# An antibody Fv against a DUF1330 domain-containing protein

The starting design was an antibody Fv set against a mostly helical face of a DUF1330 domain-containing protein. All structures and binding effects described here were computed rather than measured, and may not hold in an experiment.

Target: MPAAYALAHLHGRSPHPDVIEYLERIQATLDPFHGRFLIHGDTLEVVEGEWPGSVVLIEFPGGMADAREWYASPAYQDILALRTDHTDGDVILADGVGPGYDPLERAEKLRSADPTGYAR

Starting design: VH: EVQLVQSGAEVKKPGESLKISCKGSGYFFAVQWIGWVRQMPGKGLEWMGMIFPMNSKTYYSEKFKVQVTISADKSISTAYLQWSSLKASDTAMYYCARRRLVAPKAFDYWGQGTLVTVSS VL: DIVMTQTPLSLSVTPGQPASISCRSSQSLVTKNNRHGLHWYLQKPGQSPQLLIYEASKRASGVPDRFSGSGSGTDFTLKISRVEAEDVGVYYCMQSKGDINTFGQGTKVEIK

Computed backbone of the complex, before any changes:
């Protein structure tokens, strides 16, 4: 079963006490679902386009069910506004790929879906 | 793609019960609010109430609080609006709409509406 | 419940001319971080309502820039700089300051 991820693009941050409280409480909301921070970063380099702000990446080794149950949990919902009242951004939950994933699998699927598109 | 699909039109008599449905797809249904909006023939929009499907937390407009029941079954991504005893004055179009959990707290996606006709 | 009052209730506009719709609330709609819990919807004839403007002044995706919203506190305005035939319908303001939401009465916009 592949891991799942919560990915956040956060911007417009303010050093509000509520945001500090959110940071102090978030890991406790993740622990029942085995969530762990992989990126909680101020340090990033933009190589294409624009990325105002920062990125957060949280891994759920138990997969999408754990990520969904975390986000919906009473513990997380209780602290959600501490972040969202003071920070703009987007949050997604996404499936990871399994071990041995090969991007050629995606190339083959795209060729099968529209084989004539490459010739035009 | 986010969609809300409502159950079909209903023709009922006064005193009968009715339960209409709103099925959401294309998003994490359980963690966004579903609101119900009445529109009587030739009249404006009236907010009836809303539900958070994960925990069934429900708010009602004072006008509708004892007249209808709002419920949800998150396992099938469906919200319901229910009358125990219909009146002729319940004749209206009923919309469901998704109200964002996080600001902006607007109704961003709407169902197609369910026409309810109550007549002798 | 917060009362939302729209004026005018009906508006007949020559194509290409501007239109302005007012919405007044019985309480301030300012929320945390100086956001506004005030949104505008358009219901075209025979259609479901659709989100037009959110948080007083921000256009929803796909909404032409001839639509603009302004205002704060208790007084809000929706403007259409040049009314087109596709803009016909009923415009509603709606407040989401708290857990109870309310719509204005609606403003019917017609082409004359």
């Amino acid at each position: 079963m592949p891991a799942a991820y919560a990915l956040a693009h956060l911007h417009g941050r303010s050093p509000h006490p509520d945001v500090i409280e959110y940071l102090e409480r978030i890991q406790a909301t993740l622990d029942p679902f085995h969530g762990r921070f992989l990126i909680h970063g101020d340090t990033l380099e933009v190589v294409e386009g624009e990325w105002p702000g920062s990125v957060v990446l949280i891994e759920f080794p138990g997969g999408m069910a754990d990520a969904r149950e975390w986000y919906a949990s009473p513990a997380y919902q209780d602290i959600l506004a501490l972040r969202t009242d003071h920070t703009d951004g987007d949050v997604i939950l996404a499936d990871g790929v399994g071990p041995g994933y090969d991007p050629l699998e995606r190339a083959e699927k795209l060729r099968s879906a529209d084989p004539t598109g490459y010739a035009r | 793609e986010v969609q809300l699909v409502q159950s079909g039109a209903e023709v009922k008599k006064p005193g009968e019960s009715l339960k209409i449905s709103c099925k959401g797809s294309g998003y994490f249904f359980a963690v966004q609010w579903i609101g119900w909006v009445r529109q009587m023939p030739g009249k404006g929009l009236e907010w009836m109430g809303m539900i958070f499907p994960m925990n069934s937390k429900t708010y009602y407009s004072e006008k509708f609080k004892v007249q209808v029941t709002i419920s949800a079954d998150k396992s099938i991504s469906t919200a319901y609006l229910q009358w125990s005893s219909l009146k002729a004055s319940d004749t209206a179009m009923y919309y469901c709409a998704r109200r964002r959990l996080v600001a902006p707290k607007a109704f961003d996606y709407w169902g197609q509406g369910t026409l309810v006709t109550v007549s002798s | 419940d917060i009362v939302m009052t729209q004026t005018p209730l009906s508006l007949s506009v020559t194509p290409g001319q501007p239109a302005s719709i007012s919405c007044r609330s019985s309480q301030s709609l300012v929320t945390k971080n100086n956001r506004h819990g005030l949104h505008w919807y358009l219901q075209k004839p025979g259609q479901s309502p659709q989100l037009l403007i959110y948080e007083a002044s921000k256009r929803a995706s796909g909404v032409p820039d001839r639509f603009s919203g302004s205002g704060s506190g208790t007084d809000f305005t929706l403007k259409i700089s040049r009314v087109e035939a596709e803009d016909v319908g009923v415009y509603y303001c709606m407040q989401s300051k708290g857990d109870i939401n309310t719509f204005g009465q609606g403003t019917k916009v017609e082409i004359k």

Numbering runs sequentially along each chain rather than by an antibody scheme. Antibody residues carry VH or VL, and unprefixed residues belong to the target.

The heavy chain supplied mainly nonpolar contacts. In CDR-H1, VH F28 lay against helical R68 and strand residue L93, while VH V31 rested on Y71 and A72. VH M54 in CDR-H2 also met A72, and in CDR-H3, VH L101 and VH V102 sat on L80 and T84, respectively. The light chain supplied charge through CDR-L1: VL K32 lay against D85 and formed a salt bridge with it, and VL R35 paired with D88 in the adjoining target loop.

## CDR-H3 and CDR-L1 along the L80–D88 stretch

VH A103R was predicted to leave binding essentially unchanged. The alanine had no lasting contact with the target, whereas the arginine reached D88 to form a salt bridge, and VL N33 settled against D85. Since D88 already had a partner in VL R35, another positive charge may have added little. The starting design remained the baseline.

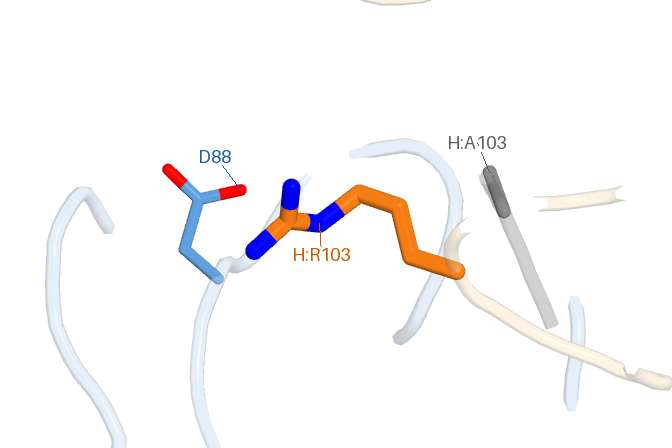
VH A103R beside target D88, with the old side chain in gray, the new one in orange and the target in blue. In every panel, a dashed line is a polar contact in that particular model; the text counts only contacts that most of the models share.

The variant VH F28L + VL K32R + VL N33S was predicted to impair binding severely. In the baseline, VH F28 covered R68 and L93, VL K32 paired with D85, and VL N33 only grazed D85 and H86. The variant could not be placed reliably on the target, so there were no new contacts to interpret and no way to single out a mutation. It was dropped.

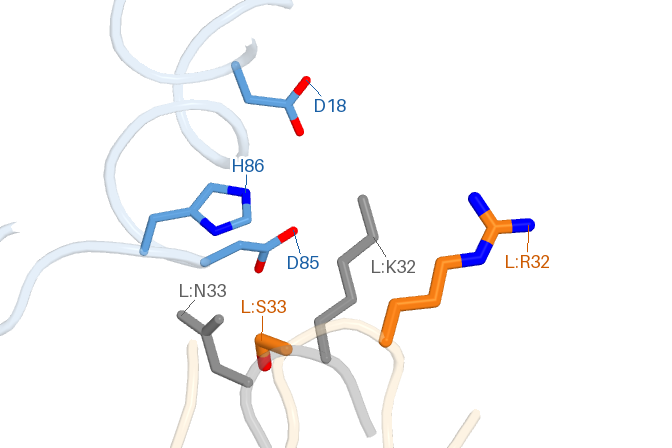
VL K32R and VL N33S near target D18, D85 and H86, with the variant superimposed on the baseline pose.

For VH M54L + VH V102L + VL R35Y, the prediction was also greatly impaired binding, and the baseline stood. The leucines altered the side chains resting on A72 and T84, while tyrosine removed the charge that had paired with D88. Losing that salt bridge was a plausible cause, but with simultaneous mutations and no dependable model of the complex, it remained a guess.

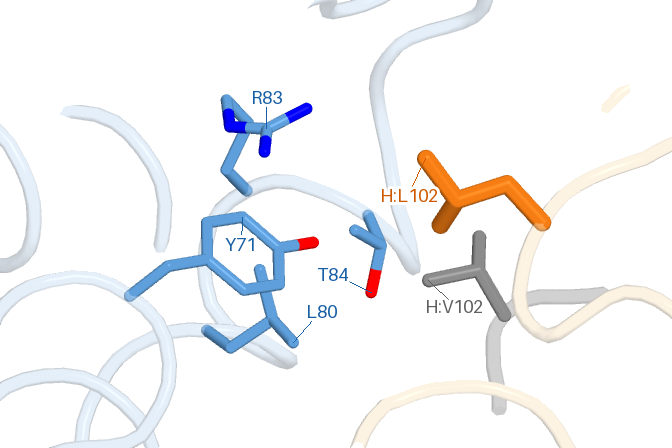
VH V102L among target Y71, L80, R83 and T84.

VH L101Y + VH V102I + VL R35T was predicted to impair binding sharply and was set aside. It put larger side chains where the baseline met L80 and T84, and again took the positive charge from VL position 35. Either crowding or the loss of the D88 pairing could have been responsible, but the variant's position on the target was too uncertain to tell.

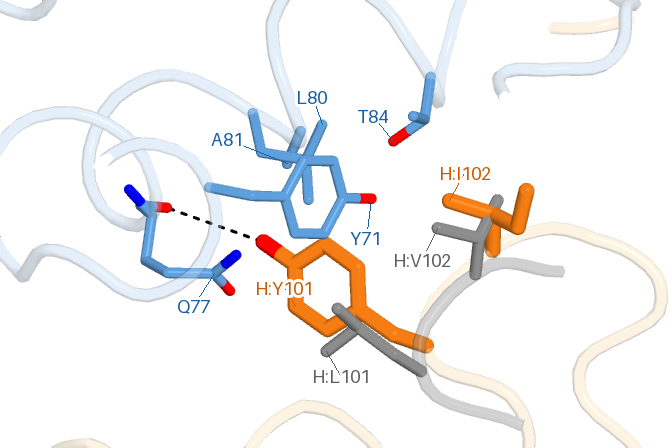
VH L101Y and VH V102I with target Y71, Q77, L80, A81 and T84.

The single mutation VH L101H was predicted to improve binding. Leucine had rested on L80, whereas histidine made a hydrogen bond to Q77, about a helical turn away. This position evidently lay within reach of both a nonpolar and a polar partner, and in this background the hydrogen bond appeared to be worth more. The variant became the baseline.

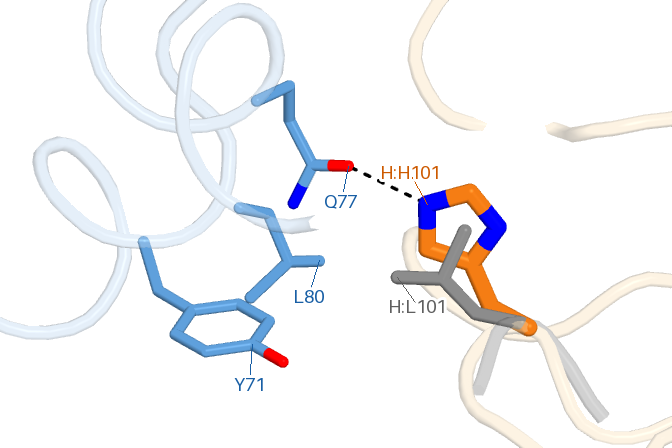
VH L101H alongside target Y71, Q77 and L80.

## CDR-L1 at the D85–H86 helix end, with its heavy-chain partners

Combining VH F28L + VL K32N + VL N33H was predicted to impair binding. VH L28 kept R68 and touched Y71 but no longer reached L93. VL N32 stayed against D85, with a hydrogen bond replacing the salt bridge. VL N33 had by now been lying against D85 and H86, and the histidine extended this contact to T87 and hydrogen-bonded to the H86 backbone. VH M54 also picked up Q77. The additions apparently did not offset the costs, which could not be assigned to any one mutation, and the baseline was kept.

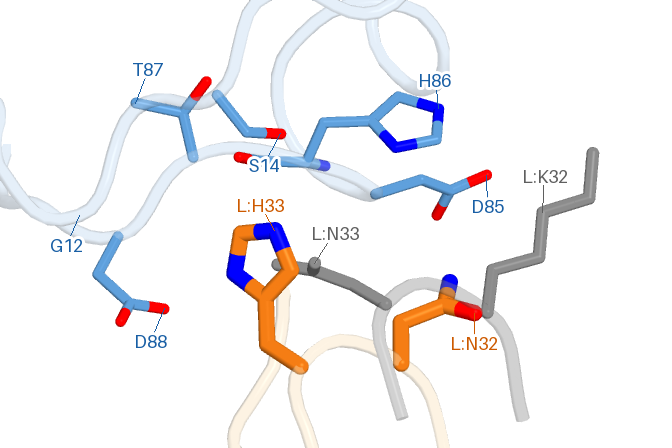
VL N33H and VL K32N near target G12, S14 and D85 through D88.

On its own, VL N33Y was predicted to impair binding severely. Asparagine had fitted against D85 and H86, but the tyrosine variant gave no trustworthy bound arrangement and was discarded. A long, rigid aromatic side chain may have been more than this helix end could accommodate.

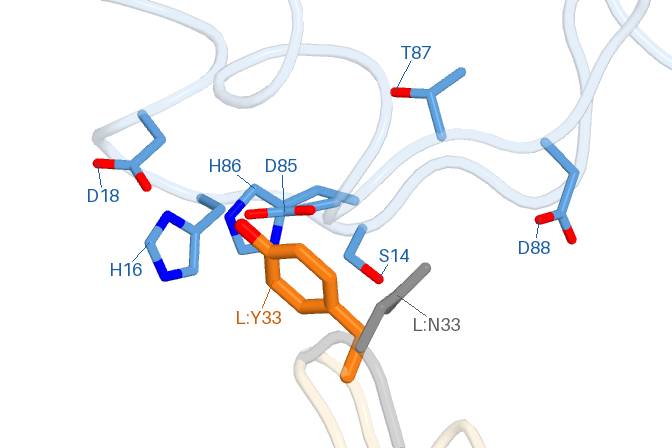
VL N33Y overlaid on the baseline pose, near target S14, H16, D18 and D85 through D88.

VH M54N + VH A103R + VL N33M was predicted to improve binding greatly. VH N54 preserved the contact with A72 and added a hydrogen bond to its backbone. Where alanine had made no lasting contact, VH R103 lay along D88 and hydrogen-bonded to the backbone of T84 and T87. Arginine suits such a site, because the end of a helix leaves carbonyl oxygens available to donors. VL M33 spread beyond D85 and H86 onto T87 and D88, perhaps because a flexible chain could follow a surface that tyrosine could not.

All three mutations entered the baseline, and the credit belonged to the set. VH A103R had been neutral alone in the starting design, so any benefit from it here probably depended on its new surroundings.

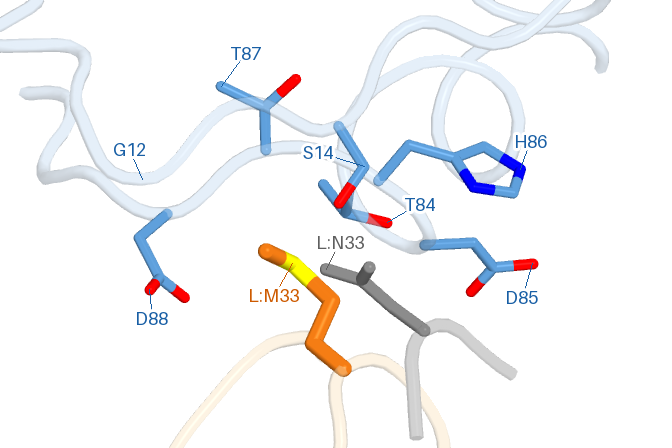
VL N33M with target G12, S14 and T84 through D88.

On this baseline, VH F28L + VL K32R + VL M33S was predicted to impair binding heavily. VH F28 had spanned R68, Y71 and L93, and leucine again gave up L93. VL S33 merely brushed D85, abandoning the broad methionine contact, and VH N54 no longer nestled against A72. VL R32 kept both the contact and the salt bridge with D85, which made the two smaller side chains the likelier causes, though neither was tested alone. None of these mutations was retained.

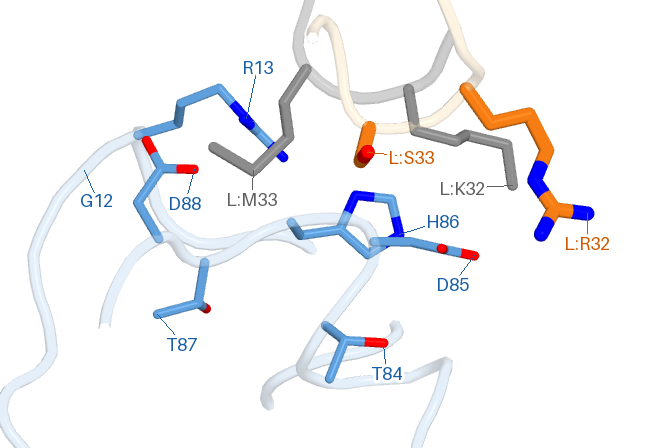
VL M33S and VL K32R near target G12, R13 and T84 through D88.

## Q77 and the acidic pair D85 and D88

The reversion VH H101L made no appreciable difference to predicted binding. It exchanged the Q77 hydrogen bond for the original contact with L80. Histidine's earlier advantage therefore seemed to depend on context, and may have mattered less once the rest of the interface was more extensive. The baseline kept VH H101.

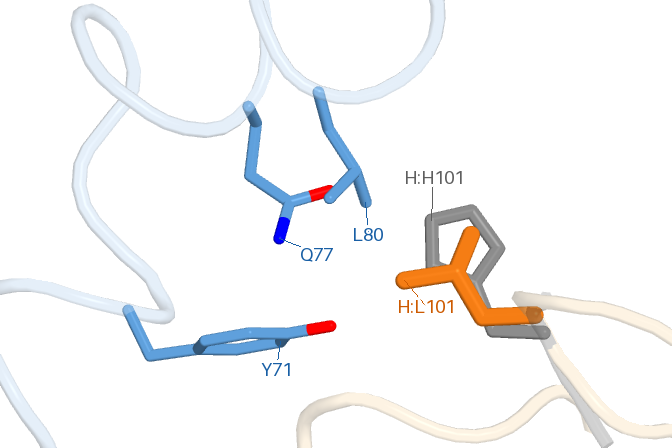
VH H101L alongside target Y71, Q77 and L80.

With VL K32H, binding was predicted to stay about the same. Histidine remained against D85 and replaced the salt bridge with a hydrogen bond. Nearby, VL M33 reached R13, and VL R35 gained hydrogen bonds to the backbone of T84 and T87. A salt bridge to D85 thus appeared dispensable here, although those neighbouring gains may have masked a cost. VL K32 stayed in the baseline.

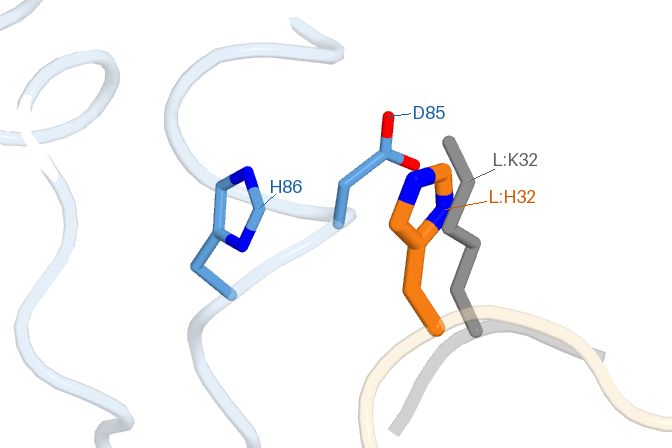
VL K32H next to target D85 and H86.

VH R103T + VL K32N + VL R35M was predicted to impair binding by a wide margin. VH T103 lost the arginine's hold on T84, T87 and D88 and only skimmed D85. VL M35 gave up the D88 salt bridge without finding another partner. VL N32 still met D85, through a hydrogen bond rather than a charge pair, and VL M33 slipped off D85 and T87. Stripping so much positive charge from opposite an acidic patch was the likely problem, although the individual shares were unknown. The baseline was unchanged.

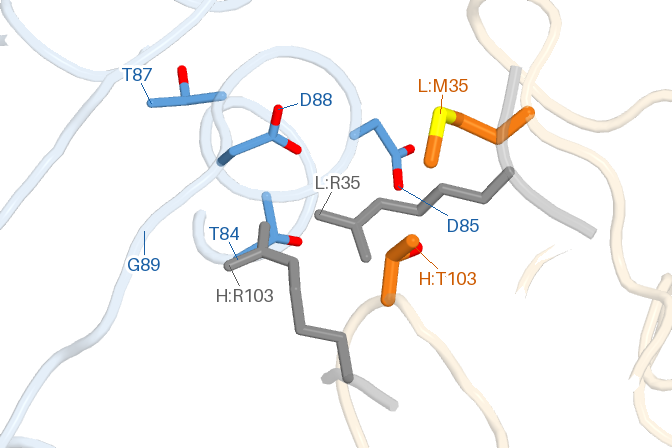
VH R103T and VL R35M with target T84, D85, T87, D88 and G89.

In CDR-H2, VH F52T was predicted to impair binding and was not kept. Phenylalanine had made only glancing contact with Q77, and threonine made none that persisted. So small a difference did not explain the result. The ring may instead have supported the neighbouring antibody loops.

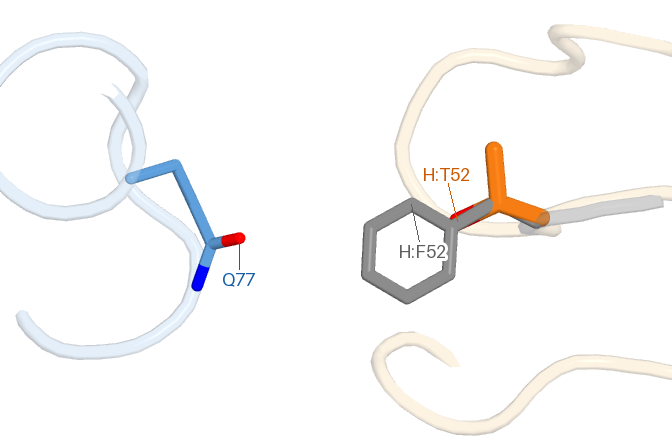
VH F52T near target Q77.

Exchanging one basic residue for another, VL R35K was predicted to improve binding. Both side chains formed a salt bridge with D88, so the contacts gave no reason for the preference. Lysine's shorter reach and more compact charge may have suited the spacing better. The mutation was carried into the baseline.

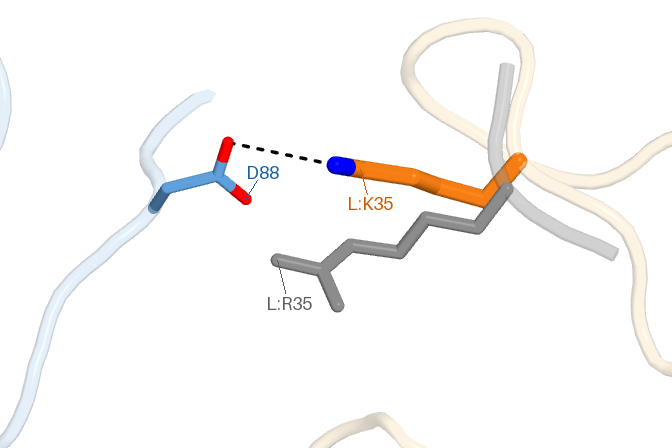
VL R35K facing target D88.

## The interface as a whole

The best-ranked design carried VH M54N + VH L101H + VH A103R + VL N33M + VL R35K. It was predicted to bind far better than the starting design, and its interface was modelled with confidence.

Final design: VH: EVQLVQSGAEVKKPGESLKISCKGSGYFFAVQWIGWVRQMPGKGLEWMGMIFPNNSKTYYSEKFKVQVTISADKSISTAYLQWSSLKASDTAMYYCARRRHVRPKAFDYWGQGTLVTVSS VL: DIVMTQTPLSLSVTPGQPASISCRSSQSLVTKMNKHGLHWYLQKPGQSPQLLIYEASKRASGVPDRFSGSGSGTDFTLKISRVEAEDVGVYYCMQSKGDINTFGQGTKVEIK

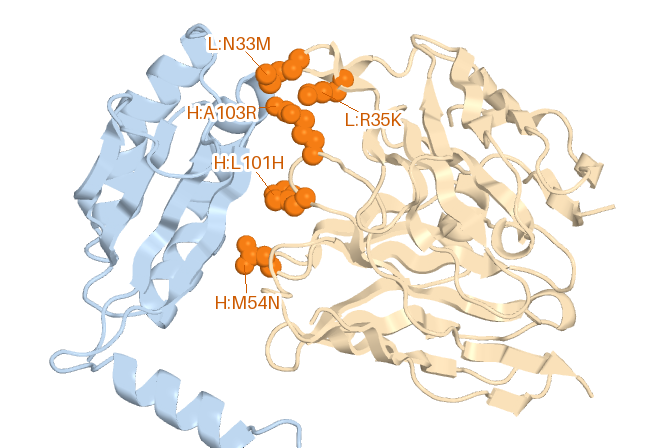
The whole final complex, with the target in pale blue, the antibody in pale orange and the side chains that differ from the start as orange spheres.

Along the helical face, the predictions favored nonpolar contacts interspersed with hydrogen bonds. The best design had aromatic VH F28 across R68, Y71 and L93, with compact VH V31 on Y71 and A72 and VH V102 on L80 and T84. A short amide at VH position 54 engaged the A72 backbone. VH position 101 accepted histidine toward Q77 or leucine toward L80, with histidine ahead only in the earlier background. VH position 52 did better with phenylalanine than threonine despite scarcely meeting the target.

At the helix end and acidic loop, the predictions favored positive charge around a flexible nonpolar side chain. VH R103 engaged the T84 and T87 backbone and paired with D88, lysine was preferred to arginine at VL position 35, and either lysine or histidine at VL position 32 served D85. VL M33 covered R13 and D85 through D88. The clearest things to avoid were tyrosine at VL position 33 and threonine at VH position 52. Evidence from combined mutations also argued against shrinking VH F28 to leucine, placing serine at VL position 33, or removing the positive charges facing D88.